User: What chemical problem does this site on a y4mF family transcriptional regulator from Bacillota pose for an antibody?

Reply: Its largely helical surface mixes acidic, polar and greasy side chains, so a binder must compensate for stripping water from charges while fitting nonpolar patches. All structures and binding outcomes here are computed, not measured.

User: The target is: MDNDGIMECIDLMCDTLPQLRNALNLTQEDFSKIIGVSRQSVINMEHKEKKLTRSIIISMVSFFSLREKTAEILLQSGLYNNTFVKNIGFSESVVIKIHEWSK

The starting antibody Fv is: VH: QVQLVQSGAEVKKPGASVKVSCETSGYTNRHYSISWVRQAPGHGLEWMGWIRFRRGRTNYAQKLQGRVTMTTDTSTSTAYMELRSLRSDDTAVYYCARGRKLSFFFVYWGQGTLVTVSS VL: DIQMTQSPSSVSASVGDRVTITCRASQGVLLFLAWFQHKPGKAPKLLIYAFLLLQSGVPSRFSGSGSGTDFTLTISSLQPEDFATYYCQQSYDNLITFGQGTRLEIK

Modelled complex:
């Protein structure tokens, strides 16, 4: 993943985090407890005042991929693009799970 | 509600250039890609390239490399596609299209712009 | 570039019929496959994304299936408004290719 591709993944997650969190009715404080960071860290992520590490990106994607509504938001945002899939290792199984959930 | 509004039809002579605009409304976040897709009469859909709106990073179809330039103007939320050295087989309806954020699942399409190239 | 080949090139069917359109990629495209409907004078419309998922507002008679290189769009009970040209689209590796199209005519 080149530097521009990495920055696009980070920017995409920061842009999408408020939508993802709100889709689950989670406050910034609620979400901070789930992923194990401070409330201020979540605020700074959403305002792009904190650079996301690879481990934080993986934690967020893993958490949101387990739920139909947020998994679909991630998919439709383009986070499951070829660059991300090659470097983080998600697969077609997310699509199959979303399909099963919509039944 | 996201809407993509394109500039009007154009008639051009071979060898000229055309620049089609695509203005986005109903969306405040500029972290997305705009793709350009054309359809010549009697032919299928042909992807021309995409541009990342905010950063201006581009990727062009190999067939059009060297003849196409895509740009953006963030102050007006407008994307542009310029095709140079026009030929008669460039006659087509030109669409801008995008998905949510960086997705290439094109949910949103402009109304299309007819470009006619005739001598 | 990844080539996308659709079959058949055209099909003529009656209202109520089940119609199947196939799309073959020259290499694997993972989840990066979509289906579009295109009617003359209108912009294309997304039907199926990520090879399997029905786009919001699209009737449930449309479905997608497949994996790897072979994908299928199915219309379970053809309606008069379904006459159109259908395109598959791959977006693997940040490059986009459409199939050549399948023209669906209602008898």
């Amino acid at each position: 993943m080149d530097n521009d591709g990495i920055m696009e993944c980070i920017d995409l997650m920061c842009d999408t985090l408020p939508q993802l969190r709100n889709a689950l009715n989670l406050t910034q404080e609620d979400f901070s407890k789930i992923i194990g960071v401070s409330r201020q860290s979540v605020i700074n992520m959403e305002h792009k005042e904190k650079k996301l590490t690879r481990s934080i990106i993986i934690s967020m994607v893993s958490f949101f991929s387990l739920r139909e509504k947020t998994a679909e938001i991630l998919l439709q945002s383009g986070l499951y693009n070829n660059t991300f899939v090659k470097n983080i290792g998600f697969s077609e199984s997310v699509v199959i799970k979303i399909h099963e959930w919509s039944k | 509600q996201v809407q993509l509004v394109q500039s009007g039809a154009e008639v051009k002579k071979p060898g000229a250039s055309v620049k089609v605009s695509c203005e986005t409304s109903g969306y405040t976040n500029r972290h997305y890609s705009i793709s350009w897709v054309r359809q010549a009469p009697g032919h299928g859909l042909e992807w021309m390239g995409w541009i990342r709106f905010r950063r201006g990073r581009t990727n062009y179809a190999q067939k059009l490399q060297g003849r196409v330039t895509m740009t953006t103007d963030t102050s007006t939320s407008t994307a542009y596609m310029e095709l140079r050295s026009l030929r008669s087989d460039d006659t087509a309806v030109y669409y801008c299209a995008r998905g949510r954020k960086l997705s290439f699942f094109f949910v949103y399409w402009g109304q299309g712009t007819l470009v006619t190239v005739s001598s | 570039d990844i080539q996308m080949t659709q079959s058949p090139s055209s099909v003529s069917a009656s209202v109520g019929d089940r119609v199947t359109i196939t799309c073959r990629a020259s290499q694997g495209v993972l989840l990066f496959l979509a289906w579009f409907q295109h009617k003359p004078g209108k912009a294309p419309k997304l039907l199926i994304y990520a090879f399997l998922l029905l786009q919001s507002g699209v009737p449930s008679r449309f479905s997608g299936s497949g994996s790897g290189t072979d994908f299928t769009l199915t219309i379970s009970s053809l309606q008069p408004e379904d006459f159109a040209t259908y395109y598959c689209q791959q977006s693997y590796d940040n490059l986009i290719t459409f199939g050549q199209g399948t023209r669906l005519e209602i008898k």

How are mutants compared?

Reply: Each is judged against the template, the best design so far. Numbering is sequential along each chain. Antibody residues are marked heavy or light; the others are the target's.

User: What about heavy arginine 100 to asparagine, leucine 102 to aspartate and serine 103 to phenylalanine, with light tyrosine 92 to aspartate?

Reply: In CDR-H3, heavy Arg100 contacts Gln76, while heavy Leu102 and Ser103 hydrogen-bond with Ser77, backbone to backbone. Light Tyr92 rests on Asn82. Computed binding falls sharply, leaving no reliable pose. Disturbed backbone pairing is one possible cause.

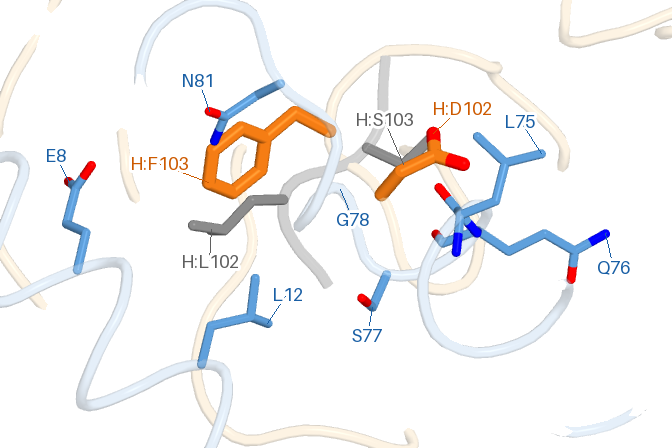
Heavy serine 103 to phenylalanine and leucine 102 to aspartate are overlaid on the template pose near Gln76 and Ser77, with old side chains gray, new ones orange and target residues blue. Each close-up shows one of several predicted models, with close polar atoms joined by dashes; a bond that most other predictions lack is treated as absent in the text.

User: And heavy asparagine 29 to leucine and phenylalanine 105 to lysine, with light alanine 50 to proline and aspartate 93 to threonine?

Reply: The heavy residues graze Asp15 and Leu75, respectively. Light Ala50 lies against Leu75 and Val95, and light Asp93 hydrogen-bonds to Asn82. The predicted effect is strongly negative, with no dependable placement. Proline or a new charge may suit this greasy patch poorly.

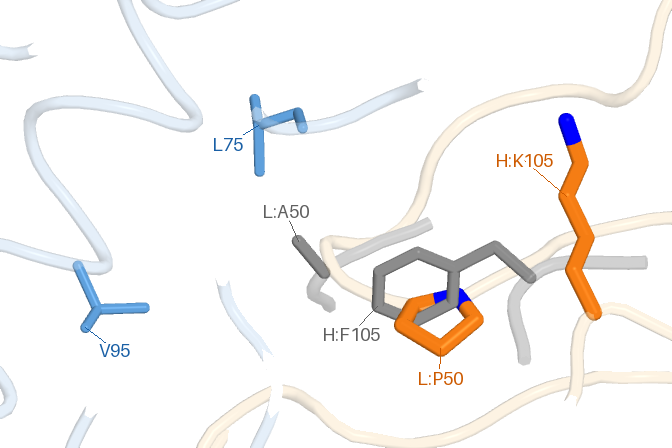
Light alanine 50 to proline and heavy phenylalanine 105 to lysine appear with Leu75 and Val95.

User: Light leucine 52 to methionine?

Reply: This CDR-L2 leucine meets Val95, Ile96 and His99. Computed binding is essentially unchanged. Methionine keeps those partners, probably because it is similarly sized and nonpolar.

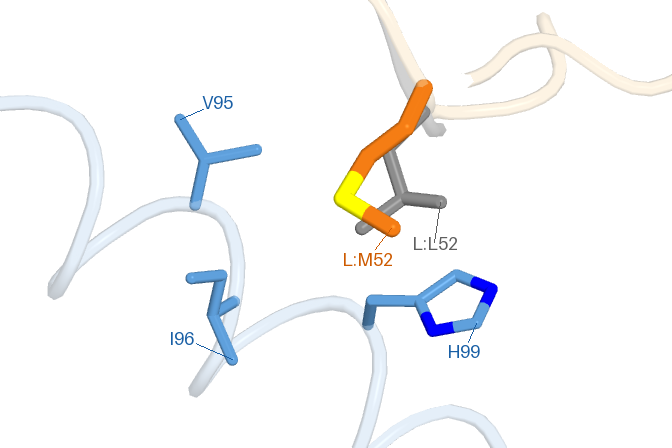
Light leucine 52 to methionine appears with Val95, Ile96 and His99.

User: Heavy serine 103 to arginine, with light phenylalanine 32 to glycine?

Reply: The serine pairs with Ser77; the CDR-L1 ring covers Tyr80, Asn81, Asn82 and Val85. The mutant is predicted to bind far more weakly, without a trustworthy pose. Crowding or losing the ring could be responsible.

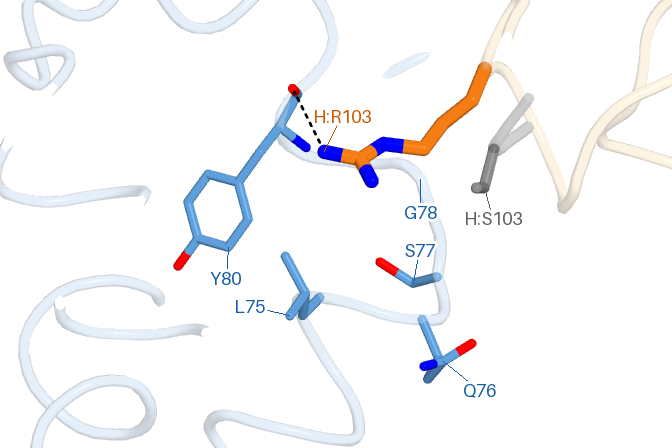
Heavy serine 103 to arginine appears with Gln76, Ser77 and Tyr80.

User: Heavy phenylalanine 53 to leucine, lysine 101 to arginine and serine 103 to asparagine, with light asparagine 94 to aspartate?

Reply: Heavy Lys101 contacts Leu12, Asp15 and Ser77, and heavy Ser103 pairs with Ser77; the other two lack steady partners. The predicted effect is neutral. New hydrogen bonds, from arginine to Thr16 and asparagine to the Gln76 backbone, may offset lost pairing with Ser77.

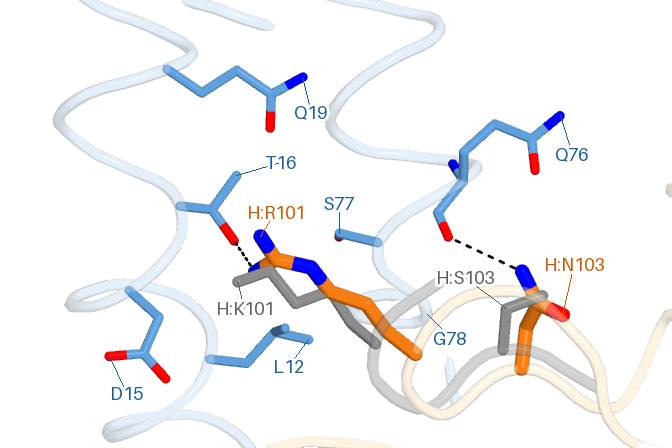
Heavy lysine 101 to arginine and serine 103 to asparagine appear with Thr16, Gln76 and Ser77.

User: Light leucine 30 to serine?

Reply: This CDR-L1 leucine leans on Val85. The modelled interface improves, making this the template. Serine only brushes Val85 and Glu92, while light Leu31 gains Ser91 and light Asp93 adds a backbone hydrogen bond to Asn82. Less bulk may let neighbors settle.

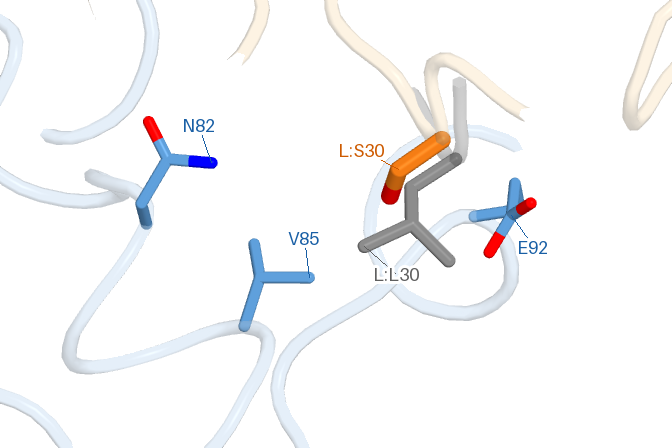
Light leucine 30 to serine appears with Asn82, Val85 and Glu92.

User: Heavy arginine 100 to isoleucine, with light serine 30 to proline, leucine 31 to threonine and leucine 53 to valine?

Reply: The arginine hydrogen-bonds to Gln76, and the serine scarcely reaches the target. Light Leu31 contacts Leu75, Ser91 and Val95; light Leu53 contacts Val95, Ile98 and His99. Computed binding holds about level, so the template stays. Isoleucine still meets Gln76, and new heavy-chain hydrogen bonds to Asp15 and Thr16 may balance thinner light-chain packing.

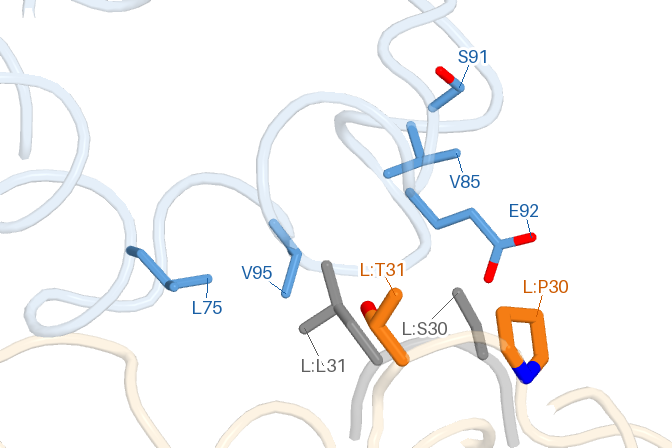
Light leucine 31 to threonine and serine 30 to proline appear with Leu75, Glu92 and Val95.

User: Heavy lysine 101 to arginine, phenylalanine 104 to asparagine and valine 107 to glutamate, with light leucine 53 to phenylalanine?

Reply: The lysine salt-bridges Asp15, the other heavy residues have no steady contact, and the leucine meets Val95, Ile98 and His99. This combination is expected to enhance affinity, and all four mutations enter the template. Arginine hydrogen-bonds to Thr16 and Gln19, the new ring lies on Leu75 and Ile98, and CDR-L3 gains backbone bonds to Asn81. Any of these could contribute.

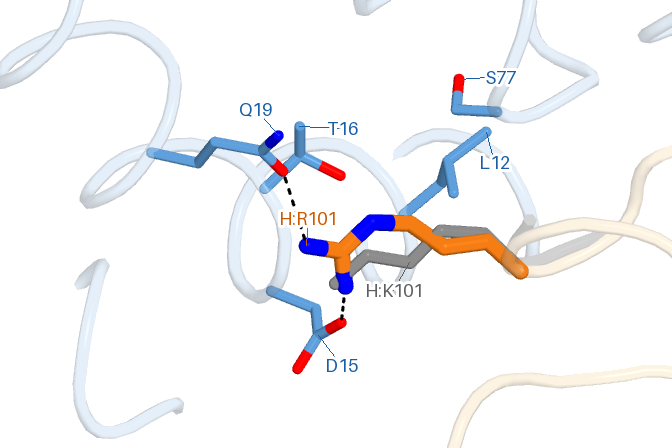
Heavy lysine 101 to arginine appears with Asp15, Thr16 and Gln19.

User: Heavy arginine 57 to tyrosine, arginine 100 to threonine and leucine 102 to threonine, with light aspartate 93 to leucine?

Reply: Heavy Arg57 salt-bridges Glu8, heavy Arg100 bonds to Gln76, heavy Leu102 meets Glu8 and Ser77, and light Asp93 salt-bridges Lys86. The modelled interface deteriorates badly. The pose shifts, and heavy Thr102 hydrogen-bonds to Glu8, probably a poor exchange for both salt bridges and the Ser77 pairing.

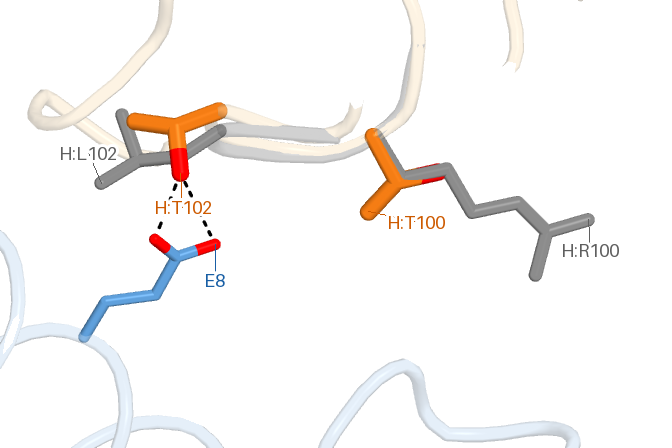
Heavy leucine 102 to threonine and arginine 100 to threonine appear near Glu8, with the template overlaid on the new pose.

User: Heavy arginine 100 to leucine and leucine 102 to alanine, with light tyrosine 49 to tryptophan and phenylalanine 51 to leucine?

Reply: Heavy Arg100 and framework light Tyr49 hydrogen-bond to Gln76, heavy Leu102 meets Glu8 and Ser77, and light Phe51 has no steady partner. Computed binding drops steeply, and no credible pose emerges. Replacing both partners of Gln76 may be costly.

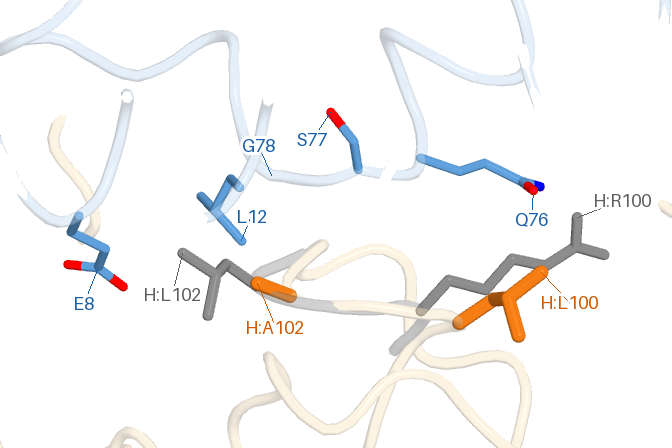
Heavy leucine 102 to alanine and arginine 100 to leucine appear with Glu8, Leu12 and Gln76.

User: Heavy arginine 100 to tryptophan, leucine 102 to glutamine and serine 103 to tyrosine, with light tyrosine 92 to glutamine?

Reply: The heavy trio holds Gln76 and Ser77, while the light tyrosine grazes Asn81 and Lys86. These mutations are expected to reduce affinity greatly. Heavy Tyr103 reaches Leu75 and Tyr80, but the pose moves and Ser77 pairing disappears, perhaps through crowding.

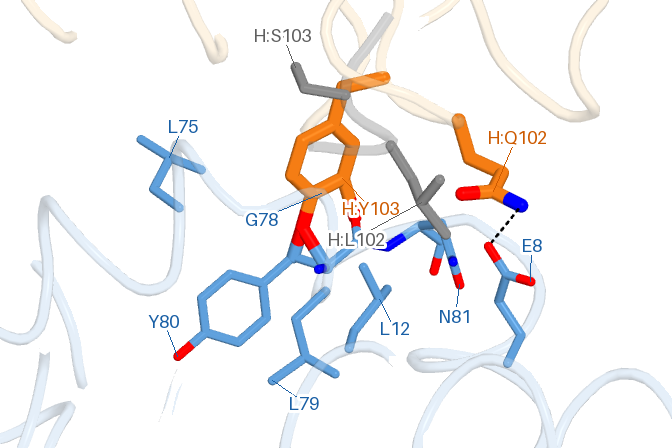
Heavy serine 103 to tyrosine and leucine 102 to glutamine appear with Glu8, Leu75 and Tyr80.

User: Heavy arginine 101 to serine, with light leucine 52 to phenylalanine?

Reply: The arginine spans Leu12, Asp15, Thr16, Gln19 and Ser77; the leucine contacts His99. The mutant is predicted to bind more tightly and becomes the template. Serine keeps only Ser77, and phenylalanine skims His99 and Ser102. However, heavy Arg30 now bonds to Asp15 and the backbones of Met45 and Lys48. The smaller side chain may let CDR-H1 approach, though neither mutation is isolated.

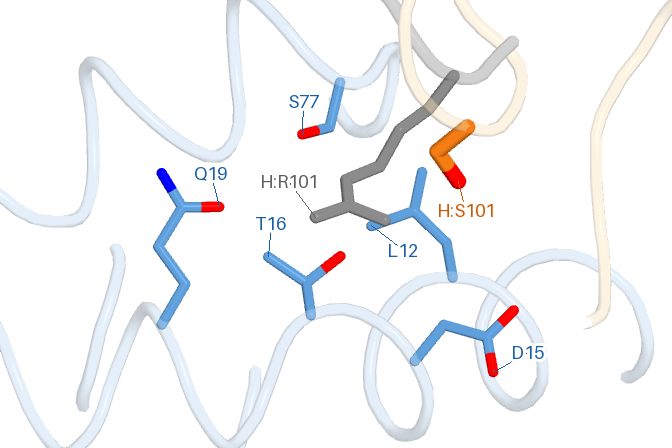
Heavy arginine 101 to serine appears with Asp15, Thr16 and Ser77.

User: Heavy serine 101 to lysine, with light phenylalanine 32 to isoleucine?

Reply: The serine contacts Ser77, and the ring covers Tyr80 and Asn81. The predicted effect is strongly negative. Lysine reaches Leu12 and Thr16, isoleucine retains only Tyr80, and heavy Arg30 loses bonds as the pose shifts. Either mutation might unseat the antibody.

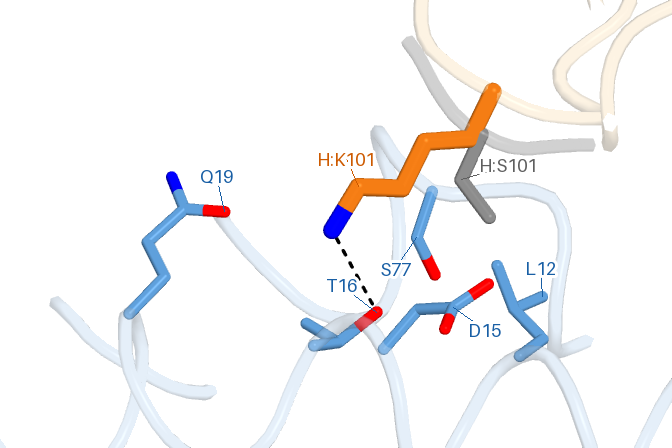
Heavy serine 101 to lysine appears with Leu12, Thr16 and Ser77.

User: Light phenylalanine 53 to glutamate?

Reply: The ring lies against Glu72, Leu75 and Ile98. Computed binding goes down sharply. In a shifted pose, glutamate finds His99 and Lys103 instead. A carboxylate probably suits neither the greasy patch nor nearby Glu72.

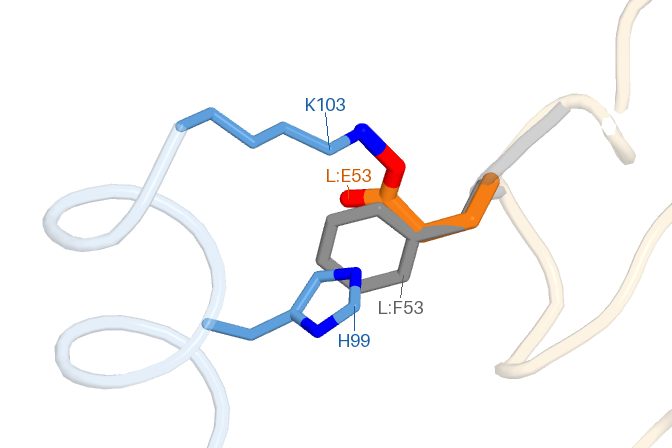
Light phenylalanine 53 to glutamate appears with His99 and Lys103, with the template overlaid on the new pose.

User: Heavy arginine 100 to asparagine, with light leucine 31 to tyrosine?

Reply: The arginine bonds to Gln76; the leucine meets Leu75 and Val95. Much weaker binding is predicted. Asparagine hardly reaches Gln76. Tyrosine adds Tyr80 and Glu92, but CDR-L3 loses its bonds to Asn81, possibly displaced by the ring.

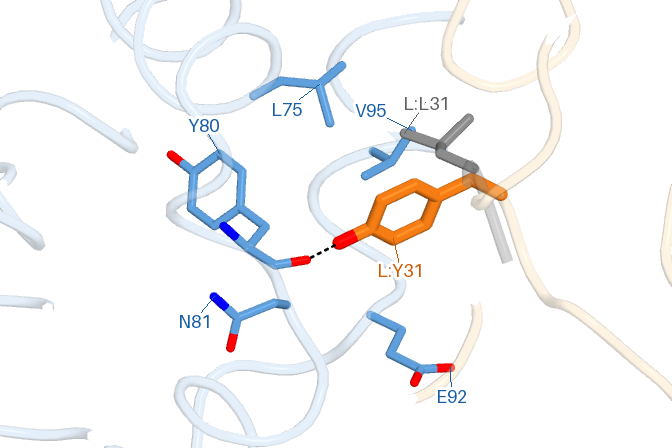
Light leucine 31 to tyrosine appears with Leu75, Tyr80 and Val95.

User: Light phenylalanine 32 to leucine?

Reply: The ring rests on Tyr80 and Asn81. The modelled interface deteriorates severely. Leucine keeps both partners, yet the pose shifts and heavy Arg30 loses bonds. Local contacts do not explain this; a flat aromatic face may help orient the antibody.

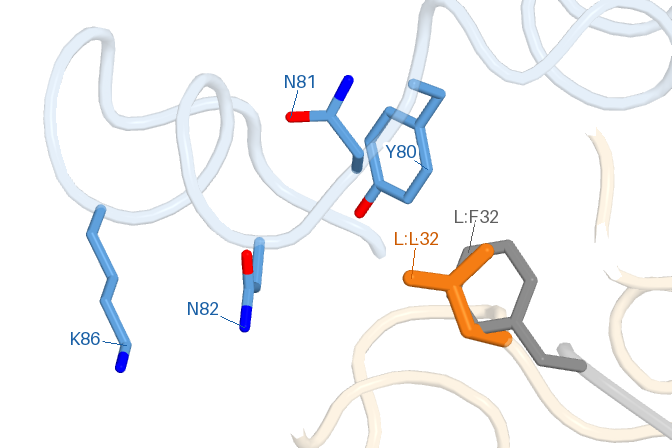
Light phenylalanine 32 to leucine appears with Tyr80 and Asn81.

User: Heavy arginine 30 to glutamine and serine 103 to asparagine?

Reply: The arginine salt-bridges Asp15 and bonds to the Met45 and Lys48 backbones; the serine bonds to Gln76 and Ser77. This pair is expected to reduce affinity substantially. The pose moves, glutamine loses steady contact, and asparagine only skims Gly78, Tyr80 and Asn81. That asparagine is tolerated in an earlier combination, so losing arginine may matter more.

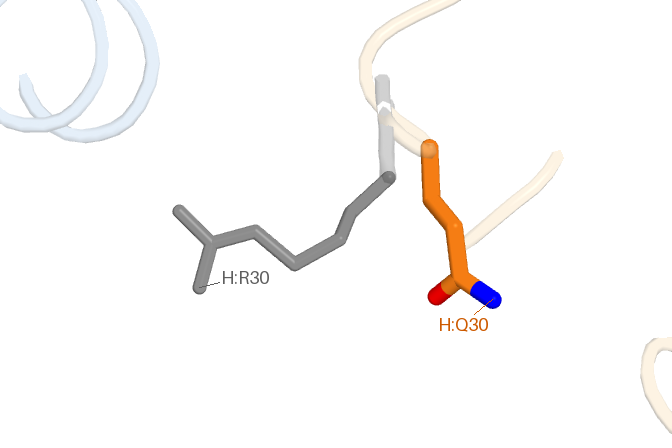
Heavy arginine 30 to glutamine appears with the template overlaid on the new pose and no target residue close enough to draw.

User: Which design comes out best?

Reply: The template carrying heavy Ser101, Asn104 and Glu107 with light Ser30, Phe52 and Phe53. It has a confidently modelled interface and is predicted to bind far more tightly than the start.

Its sequence is: VH: QVQLVQSGAEVKKPGASVKVSCETSGYTNRHYSISWVRQAPGHGLEWMGWIRFRRGRTNYAQKLQGRVTMTTDTSTSTAYMELRSLRSDDTAVYYCARGRSLSNFFEYWGQGTLVTVSS VL: DIQMTQSPSSVSASVGDRVTITCRASQGVSLFLAWFQHKPGKAPKLLIYAFFFLQSGVPSRFSGSGSGTDFTLTISSLQPEDFATYYCQQSYDNLITFGQGTRLEIK

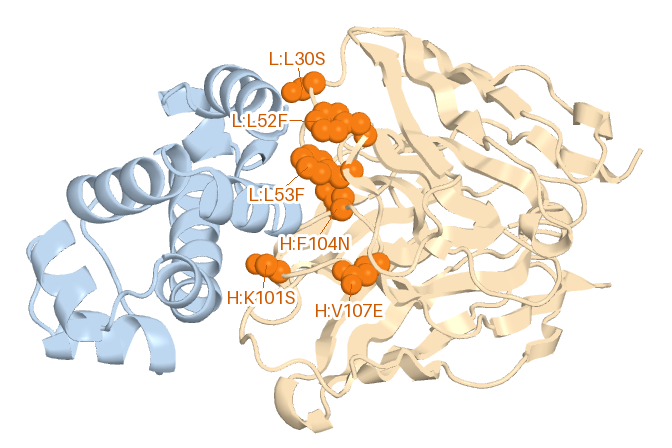
The final complex shows the target in pale blue, the antibody in pale orange and side chains differing from the start as orange spheres.

User: What does this target want from a binder?

Reply: The predictions favor heavy-chain arginines at 30, 52, 54, 55 and 57 facing acidic Glu8, Asp11, Asp15 and Glu49. They favor heavy Arg100 at Gln76, a small heavy 101, and heavy Leu102 and Ser103 pairing backbones with Ser77, though these preferences come from combined mutations.

On the light chain, they favor a small residue at 30, nonpolar Leu31 and Phe53 on the Leu75, Val95 and Ile98 patch, aromatic Phe32 against Tyr80, and CDR-L3 hydrogen bonds to Asn81. They disfavor negative charge at light 53, losing the ring at light 32, and combinations that replace heavy Leu102 or put a large side chain at heavy 103.